The target is phosphohistidine phosphatase from Bowdeniella.

Target sequence: MEASKLILVRHAKSDWDLVVPDIDRPLASRGRRQAPHTGTWLAEQAFDVDLVALSPALRAQETWRLIATQWDMPAPVRTCEELYTFSGASLKRAIAGIAEAGSVLVVGHNPALEDLATQLTGQAVRMVTSAVAVIEYASSDRWLNDGTLQFCGRPGE

Starting minibinder sequence: MDERIFREAAERVGLDGPRFEYALSYARYSPEFRERLLAIARAALSGEISAEEFRRRLKALPQEIDR

All structures and binding effects here are model predictions, and experiments might show something different.

For the Y29D variant of the binder, predicted binding deteriorates sharply. In the starting design, Y29 lies in the second helix and rests against the target's F86 and S87. With aspartate there, no reliable complex emerges. A short, charged side chain is probably a poor substitute for a ring beside a phenylalanine. The starting sequence remains the working design.

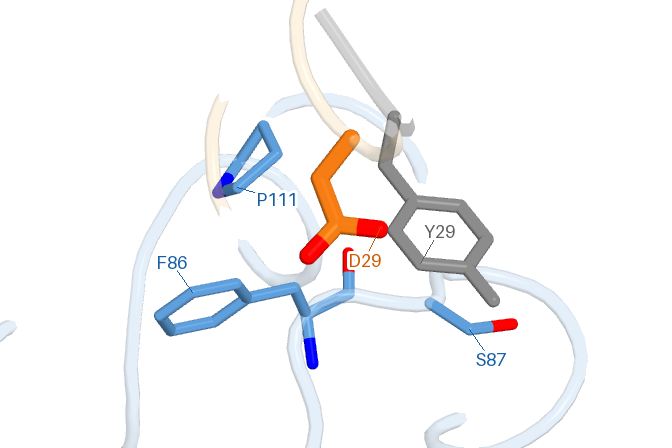
Y29D overlaid on the earlier pose near target F86, S87 and P111, with the old side chain gray, the new one orange and target residues blue. Only one of the repeated predictions is pictured each time, with dashes for its possible hydrogen bonds; the text counts only contacts that most of the models share.

The variant combining Y22F, Y26I, P62K and R67E is built from the working design and is predicted to be a much weaker binder. Before the edits, Y22 touches target W16 and F86, while Y26 touches target F86, N110 and P111. P62, in the fourth helix, also meets W16, and the backbone of the terminal R67 hydrogen-bonds to target T129 and R154. The variant has no well-defined binding position, and with so much changed, no single edit can be blamed.

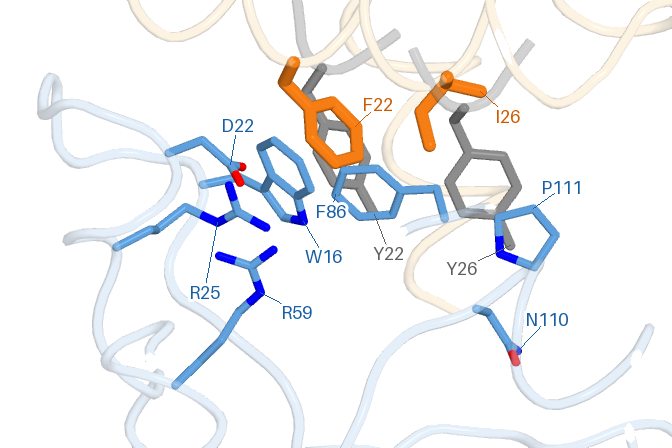
Y22F and Y26I, with target residues including W16, F86, N110 and P111.

With Y26L and I65L, the modelled binder appears to bind far less tightly and cannot be placed with confidence. I65 contacts target R10 through its backbone, which leucine could equally supply. Suspicion therefore falls on position 26, where leucine may be unable to span target F86, N110 and P111 as tyrosine does, although neither edit is tested alone.

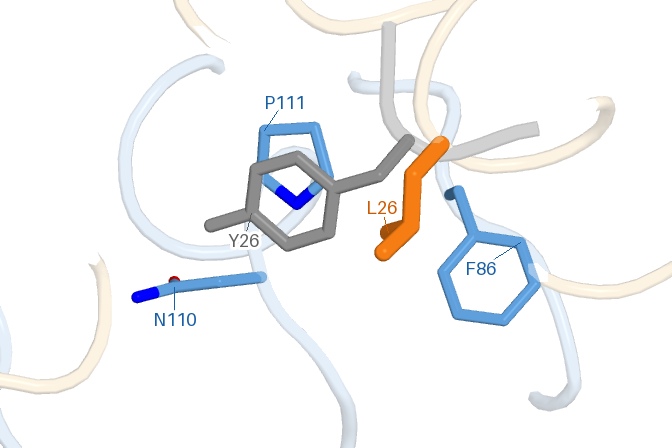
Y26L beside target F86, N110 and P111.

If you make Y29M and E32M in this binder, predicted binding goes down steeply, again without a dependable pose. Methionine is hydrophobic, but it offers target F86 a flexible chain in place of a flat ring. At position 32, in the third helix, it also removes the charge that forms a salt bridge with target R126. Either loss could matter.

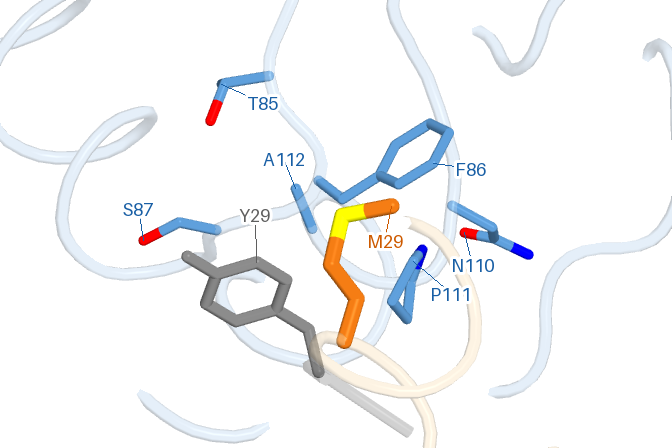
Y29M overlaid on the earlier pose, near target F86, S87 and P111.

Once S25V and Y29L are introduced, the binder is expected to become much weaker. Both original residues touch target F86, one helical turn apart, and the variant finds no convincing way to dock. Hydrophobicity alone seems insufficient at this patch. Valine also branches close to the backbone, which can be awkward in a helix.

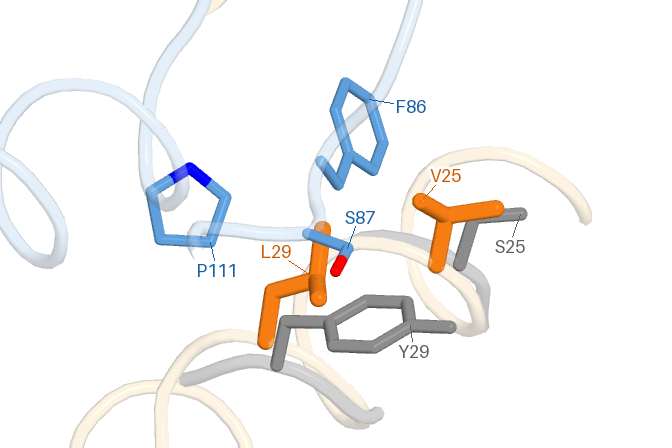
S25V and Y29L overlaid on the earlier pose, beside target F86, S87 and P111.

If this binder is edited by S25N and Y29F, it is predicted to bind much more strongly. N25 still touches target F86, and F29 still lies against F86 and S87, so the unchanged partners do not explain the gain. Phenylalanine keeps the ring while shedding a hydroxyl that can be costly to bury, and asparagine may fill the neighboring space better than serine. The credit belongs to the pair, and this variant becomes the working design.

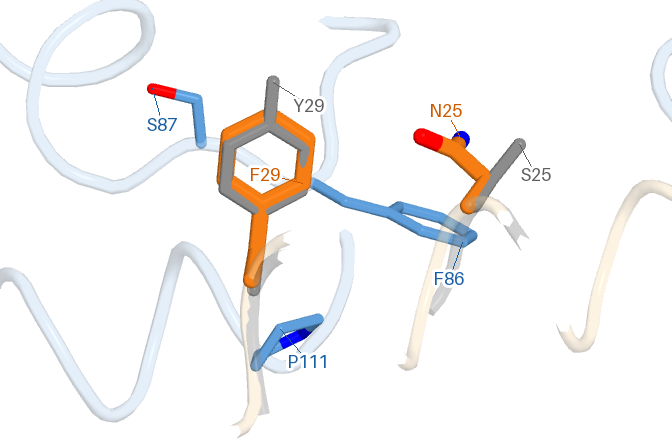
S25N and Y29F beside target F86, S87 and P111.

For the D66E variant, computed binding improves. Near the end of the binder's fourth helix, D66 forms a salt bridge with target R10 and hydrogen bonds with K13, S14 and W16. Glutamate keeps hydrogen bonds to those three residues, trades R10 for a salt bridge with target R25, and adds packing against W16 and T129. Its extra methylene probably lets the same negative charge settle more comfortably into this polar, basic site. D66E is carried forward.

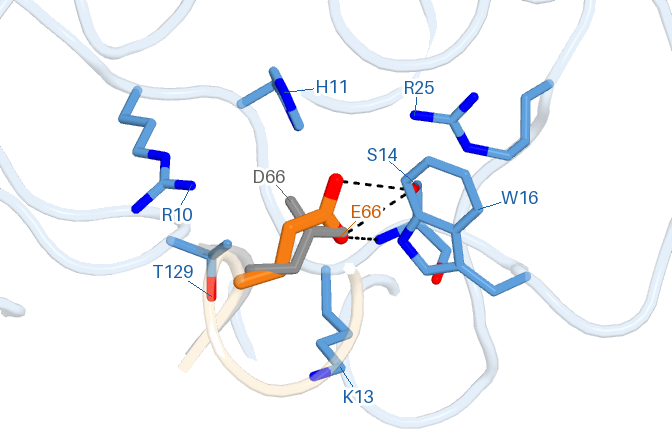
D66E among target R10, K13, S14, W16, R25 and T129.

The R67Q variant is built from the working design, and its predicted binding is neither appreciably stronger nor weaker. Glutamine retains the backbone hydrogen bonds to target T129 and R154 and adds one to target R30. Because these contacts use the binder's main chain, the side chain appears to matter little in this exchange. The working design keeps R67.

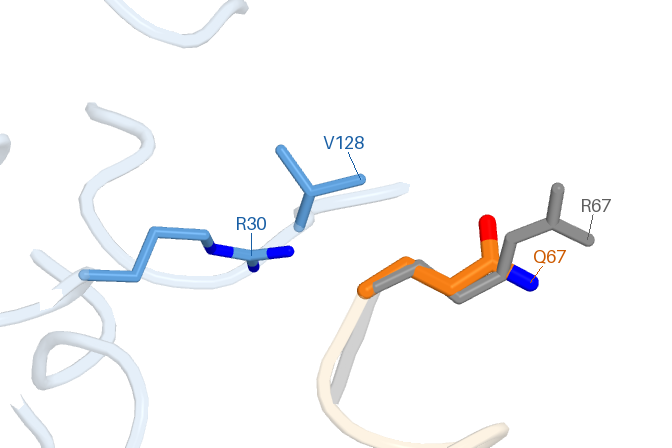
R67Q near target R30 and V128.

With N25S and F29H, the binder appears in the model to bind far less tightly, and its placement becomes uncertain. Both contacts with target F86 are altered. Serine at position 25 supports a defined complex in the starting design, which points toward histidine as the difficulty. Its ring is smaller and more polar than that of phenylalanine, so aromatic character alone may not suffice.

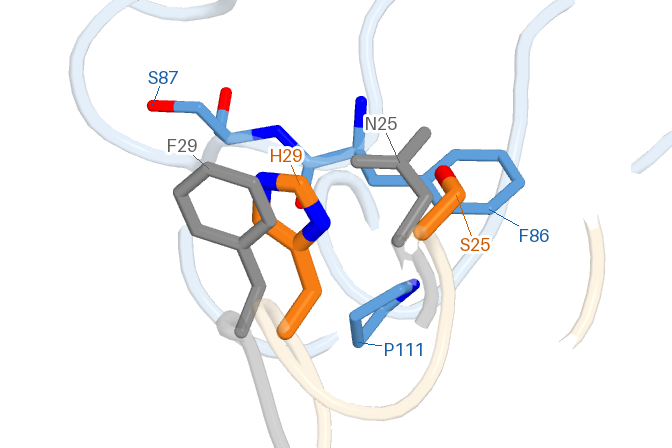
N25S and F29H overlaid on the earlier pose, near target F86, S87 and P111.

If you make F6V and P62V, predicted binding goes up. Position 6, in the first helix, has no lasting contact with the target before or after. V62 touches target W16 just as proline does, while the binder's P18 loses contact with target V20, and Q63 with target K13 and W16. These contacts do not account for the gain. Valine restores a backbone NH that proline lacks and might steady the fourth helix, but the two edits cannot be separated. Both enter the working design.

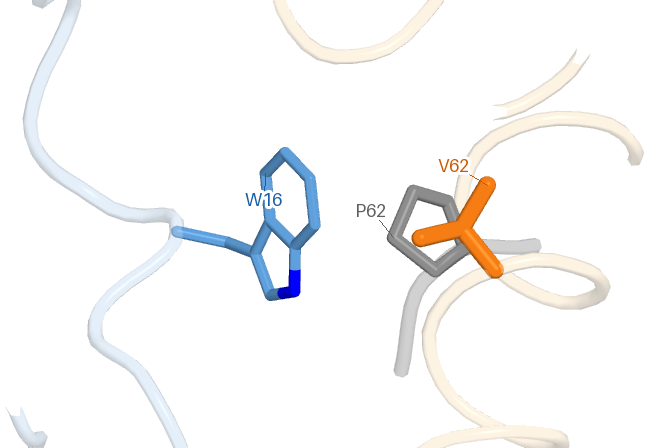
P62V against target W16.

Once R19E, F29Y, V62P and E66Q are introduced, the modelled binder becomes much weaker. Y29 and P62, both returns to starting residues, keep the same packing partners. E19, in the second helix, still touches target W16 but lacks arginine's hydrogen bond to its backbone. Q66 retains the hydrogen bonds to target K13 and S14 but, being neutral, loses the salt bridge to target R25. The backbone pairing of binder R67 with target T129 also disappears. The lost polar contacts are plausible causes, though the reversions may contribute too.

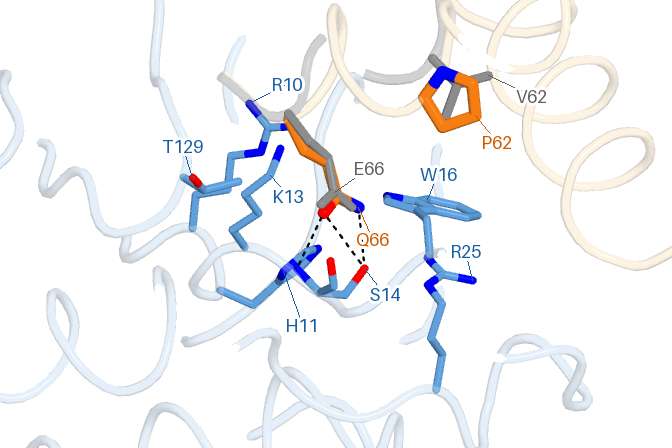
E66Q and V62P, with target residues including K13, S14, W16, R25 and T129.

If the working design is edited by Y22A, N25Q, F29L and E32R, it is expected to bind less strongly. The binder shifts on the target. A22 keeps contact with target W16 but no longer reaches F86, and Q25 leaves F86 to hydrogen-bond with the backbone of target V20 and D22. L29 touches target D22 and F86, while R32 forms a salt bridge with target D115 in place of glutamate's bridge to R126. The new contacts apparently fail to compensate for the reduced aromatic packing around F86, and the variant is set aside.

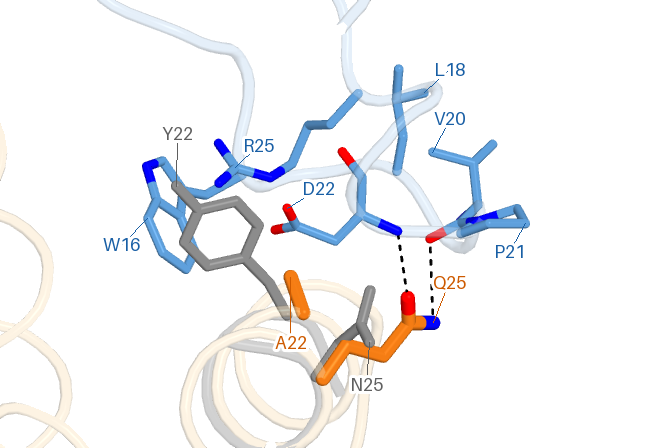
Y22A and N25Q, with the earlier binder overlaid on the new pose near target W16, V20, P21 and D22.

For the variant with E66M and R67K, computed binding deteriorates greatly. Methionine still touches target W16, but the hydrogen bonds to K13 and S14 and the salt bridge to R25 are gone. K67 keeps the backbone pairing with target T129 and bonds to R10 instead of R154. Farther away, binder Y26 loses target F86, and binder V62 loses W16. Since position 67 tolerates glutamine, the likelier cause is a nonpolar side chain at 66, in a site rich in hydrogen-bond donors.

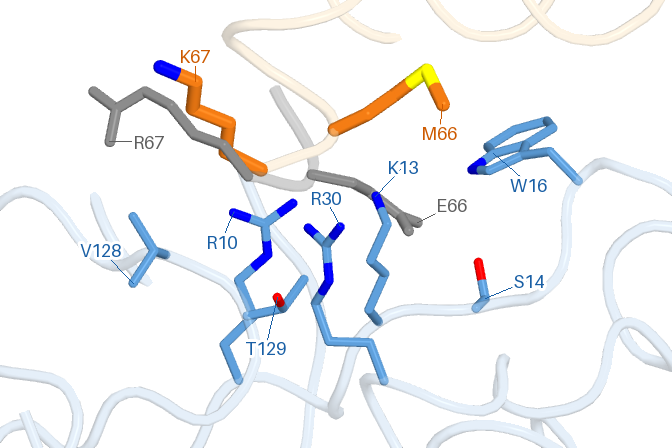
E66M and R67K, with target R10, K13, S14, W16 and T129.

The variant carrying L15V, R34G, L38E and S46A is built from the working design and is predicted to be the stronger binder. Position 15 lies in a loop and the others in the third helix, and none makes sustained contact with the target before or after. The only contact gained is a hydrogen bond from binder E66 to target W16. An indirect effect on the binder's shape is possible, but the contacts leave the cause open. All four edits are carried forward.

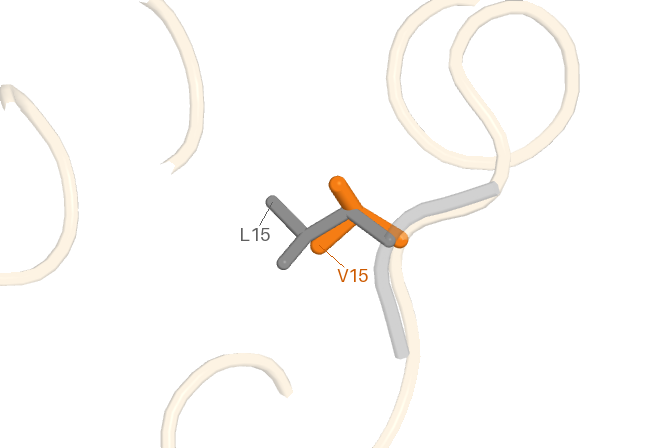
L15V, with no target residue close enough to be drawn.

With P18R, Y26H, V62A and R67H, predicted binding is far less tight, and no trustworthy pose remains. In the working design, P18 touches target V19, Y26 spans F86, N110 and P111, V62 meets W16, and R67 pairs its backbone with T129. Smaller side chains at 26 and 62 may thin the packing at two separate patches, but the individual effects are unknown.

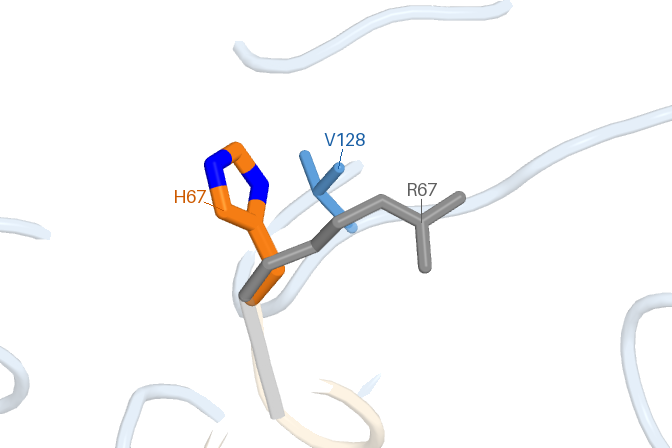
R67H near target V128.

If you make E66L and R67I, modelled binding falls steeply. L66 keeps its backbone hydrogen bond to target K13 and its packing on W16, but loses the side-chain hydrogen bonds and the salt bridge to target R25. I67 bonds through its backbone to target R10 instead of T129. As with methionine at 66, binder Y26 and V62 lose their respective contacts with F86 and W16, suggesting that this end of the chain helps seat the whole binder.

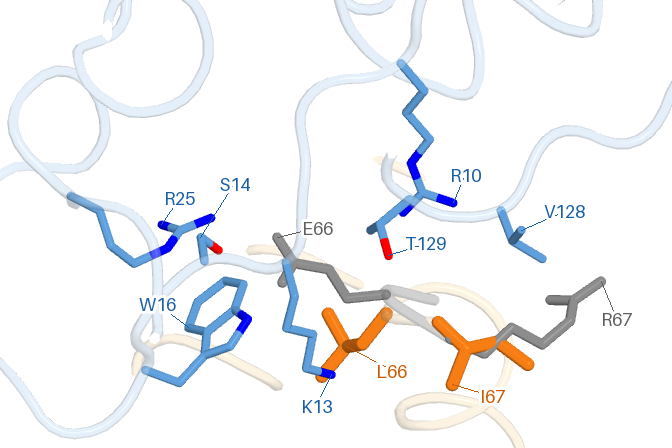
E66L and R67I, with target residues including R10, S14, W16, R25 and T129.

Once F29V and E66D are introduced, the binder is predicted to be much weaker. V29 touches target F86, S87 and P111, but binder Y26 loses N110 and binder S30 loses P111. D66 forms salt bridges with target R10 and K13 while giving up R25 and the hydrogen bonds to S14. Aspartate already ranks below glutamate when the two are compared directly, and losing the ring at 29 may add to that cost.

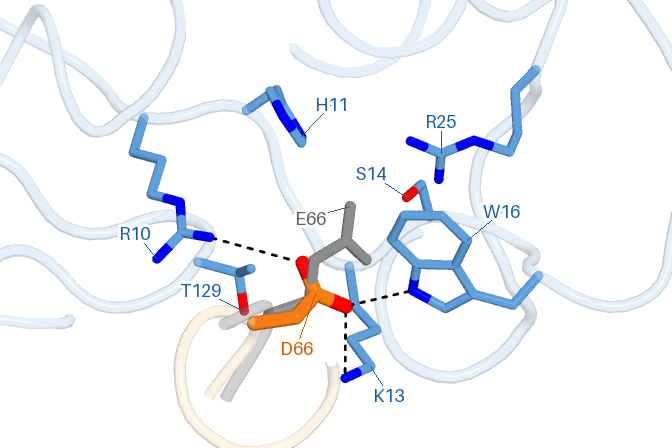
E66D among target R10, K13, S14, W16 and R25.

If the working design is edited by Y22R, Y26H, E66M and R67Y, it is expected to bind far less strongly, with no credible docked arrangement. The edits replace both tyrosines that contact target F86, remove the carboxylate that engages target S14, W16 and R25, and alter the residue paired with T129. Disturbing the aromatic and polar contacts together probably leaves too little to hold the binder in place.

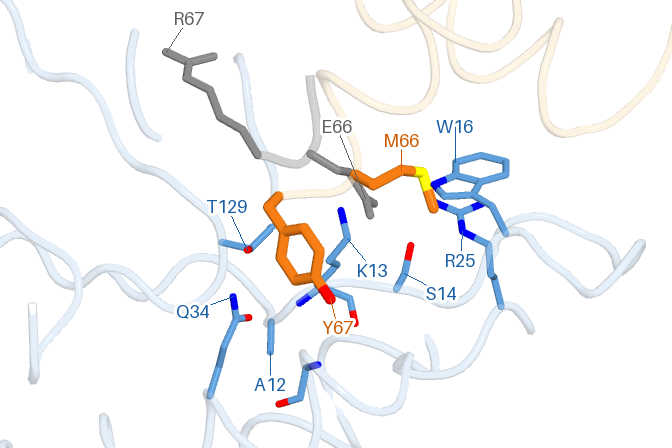
E66M and R67Y overlaid on the earlier pose, near target K13, S14, W16, R25 and T129.

The best design overall carries F6V, L15V, S25N, Y29F, R34G, L38E, S46A, P62V and D66E. It is predicted to bind much more strongly than the starting design, with a confidently modelled interface.

Final sequence: MDERIVREAAERVGVDGPRFEYALNYARFSPEFGERLEAIARAALAGEISAEEFRRRLKALVQEIER

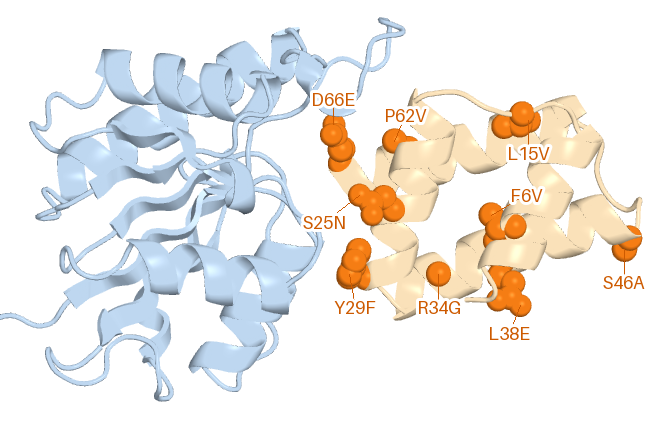
The whole final complex, with the target pale blue, the binder pale orange and side chains that differ from the start as orange spheres.

The predictions favor a binder whose second helix presents large aromatic rings to target F86. Y22 also reaches target W16, Y26 extends to N110 and P111, and F29 covers S87, with N25 alongside. Every variant that puts an aliphatic, charged or histidine side chain at 22, 26 or 29 fares worse, although only Y29D is tested alone. Around this core, the favored design keeps R19 and V62 against target W16, and an acidic E32 opposite target R126.

At the other end of the interface, the predictions favor glutamate at 66, with the charge and reach to engage target S14, W16 and R25. Aspartate does less well, and variants with a neutral residue there all rank much lower. Binder positions 65 and 67 contribute backbone hydrogen bonds to target R10 and T129, and either arginine or glutamine serves at 67. The main things to avoid are shrinking the rings around target F86 and removing the carboxylate at 66.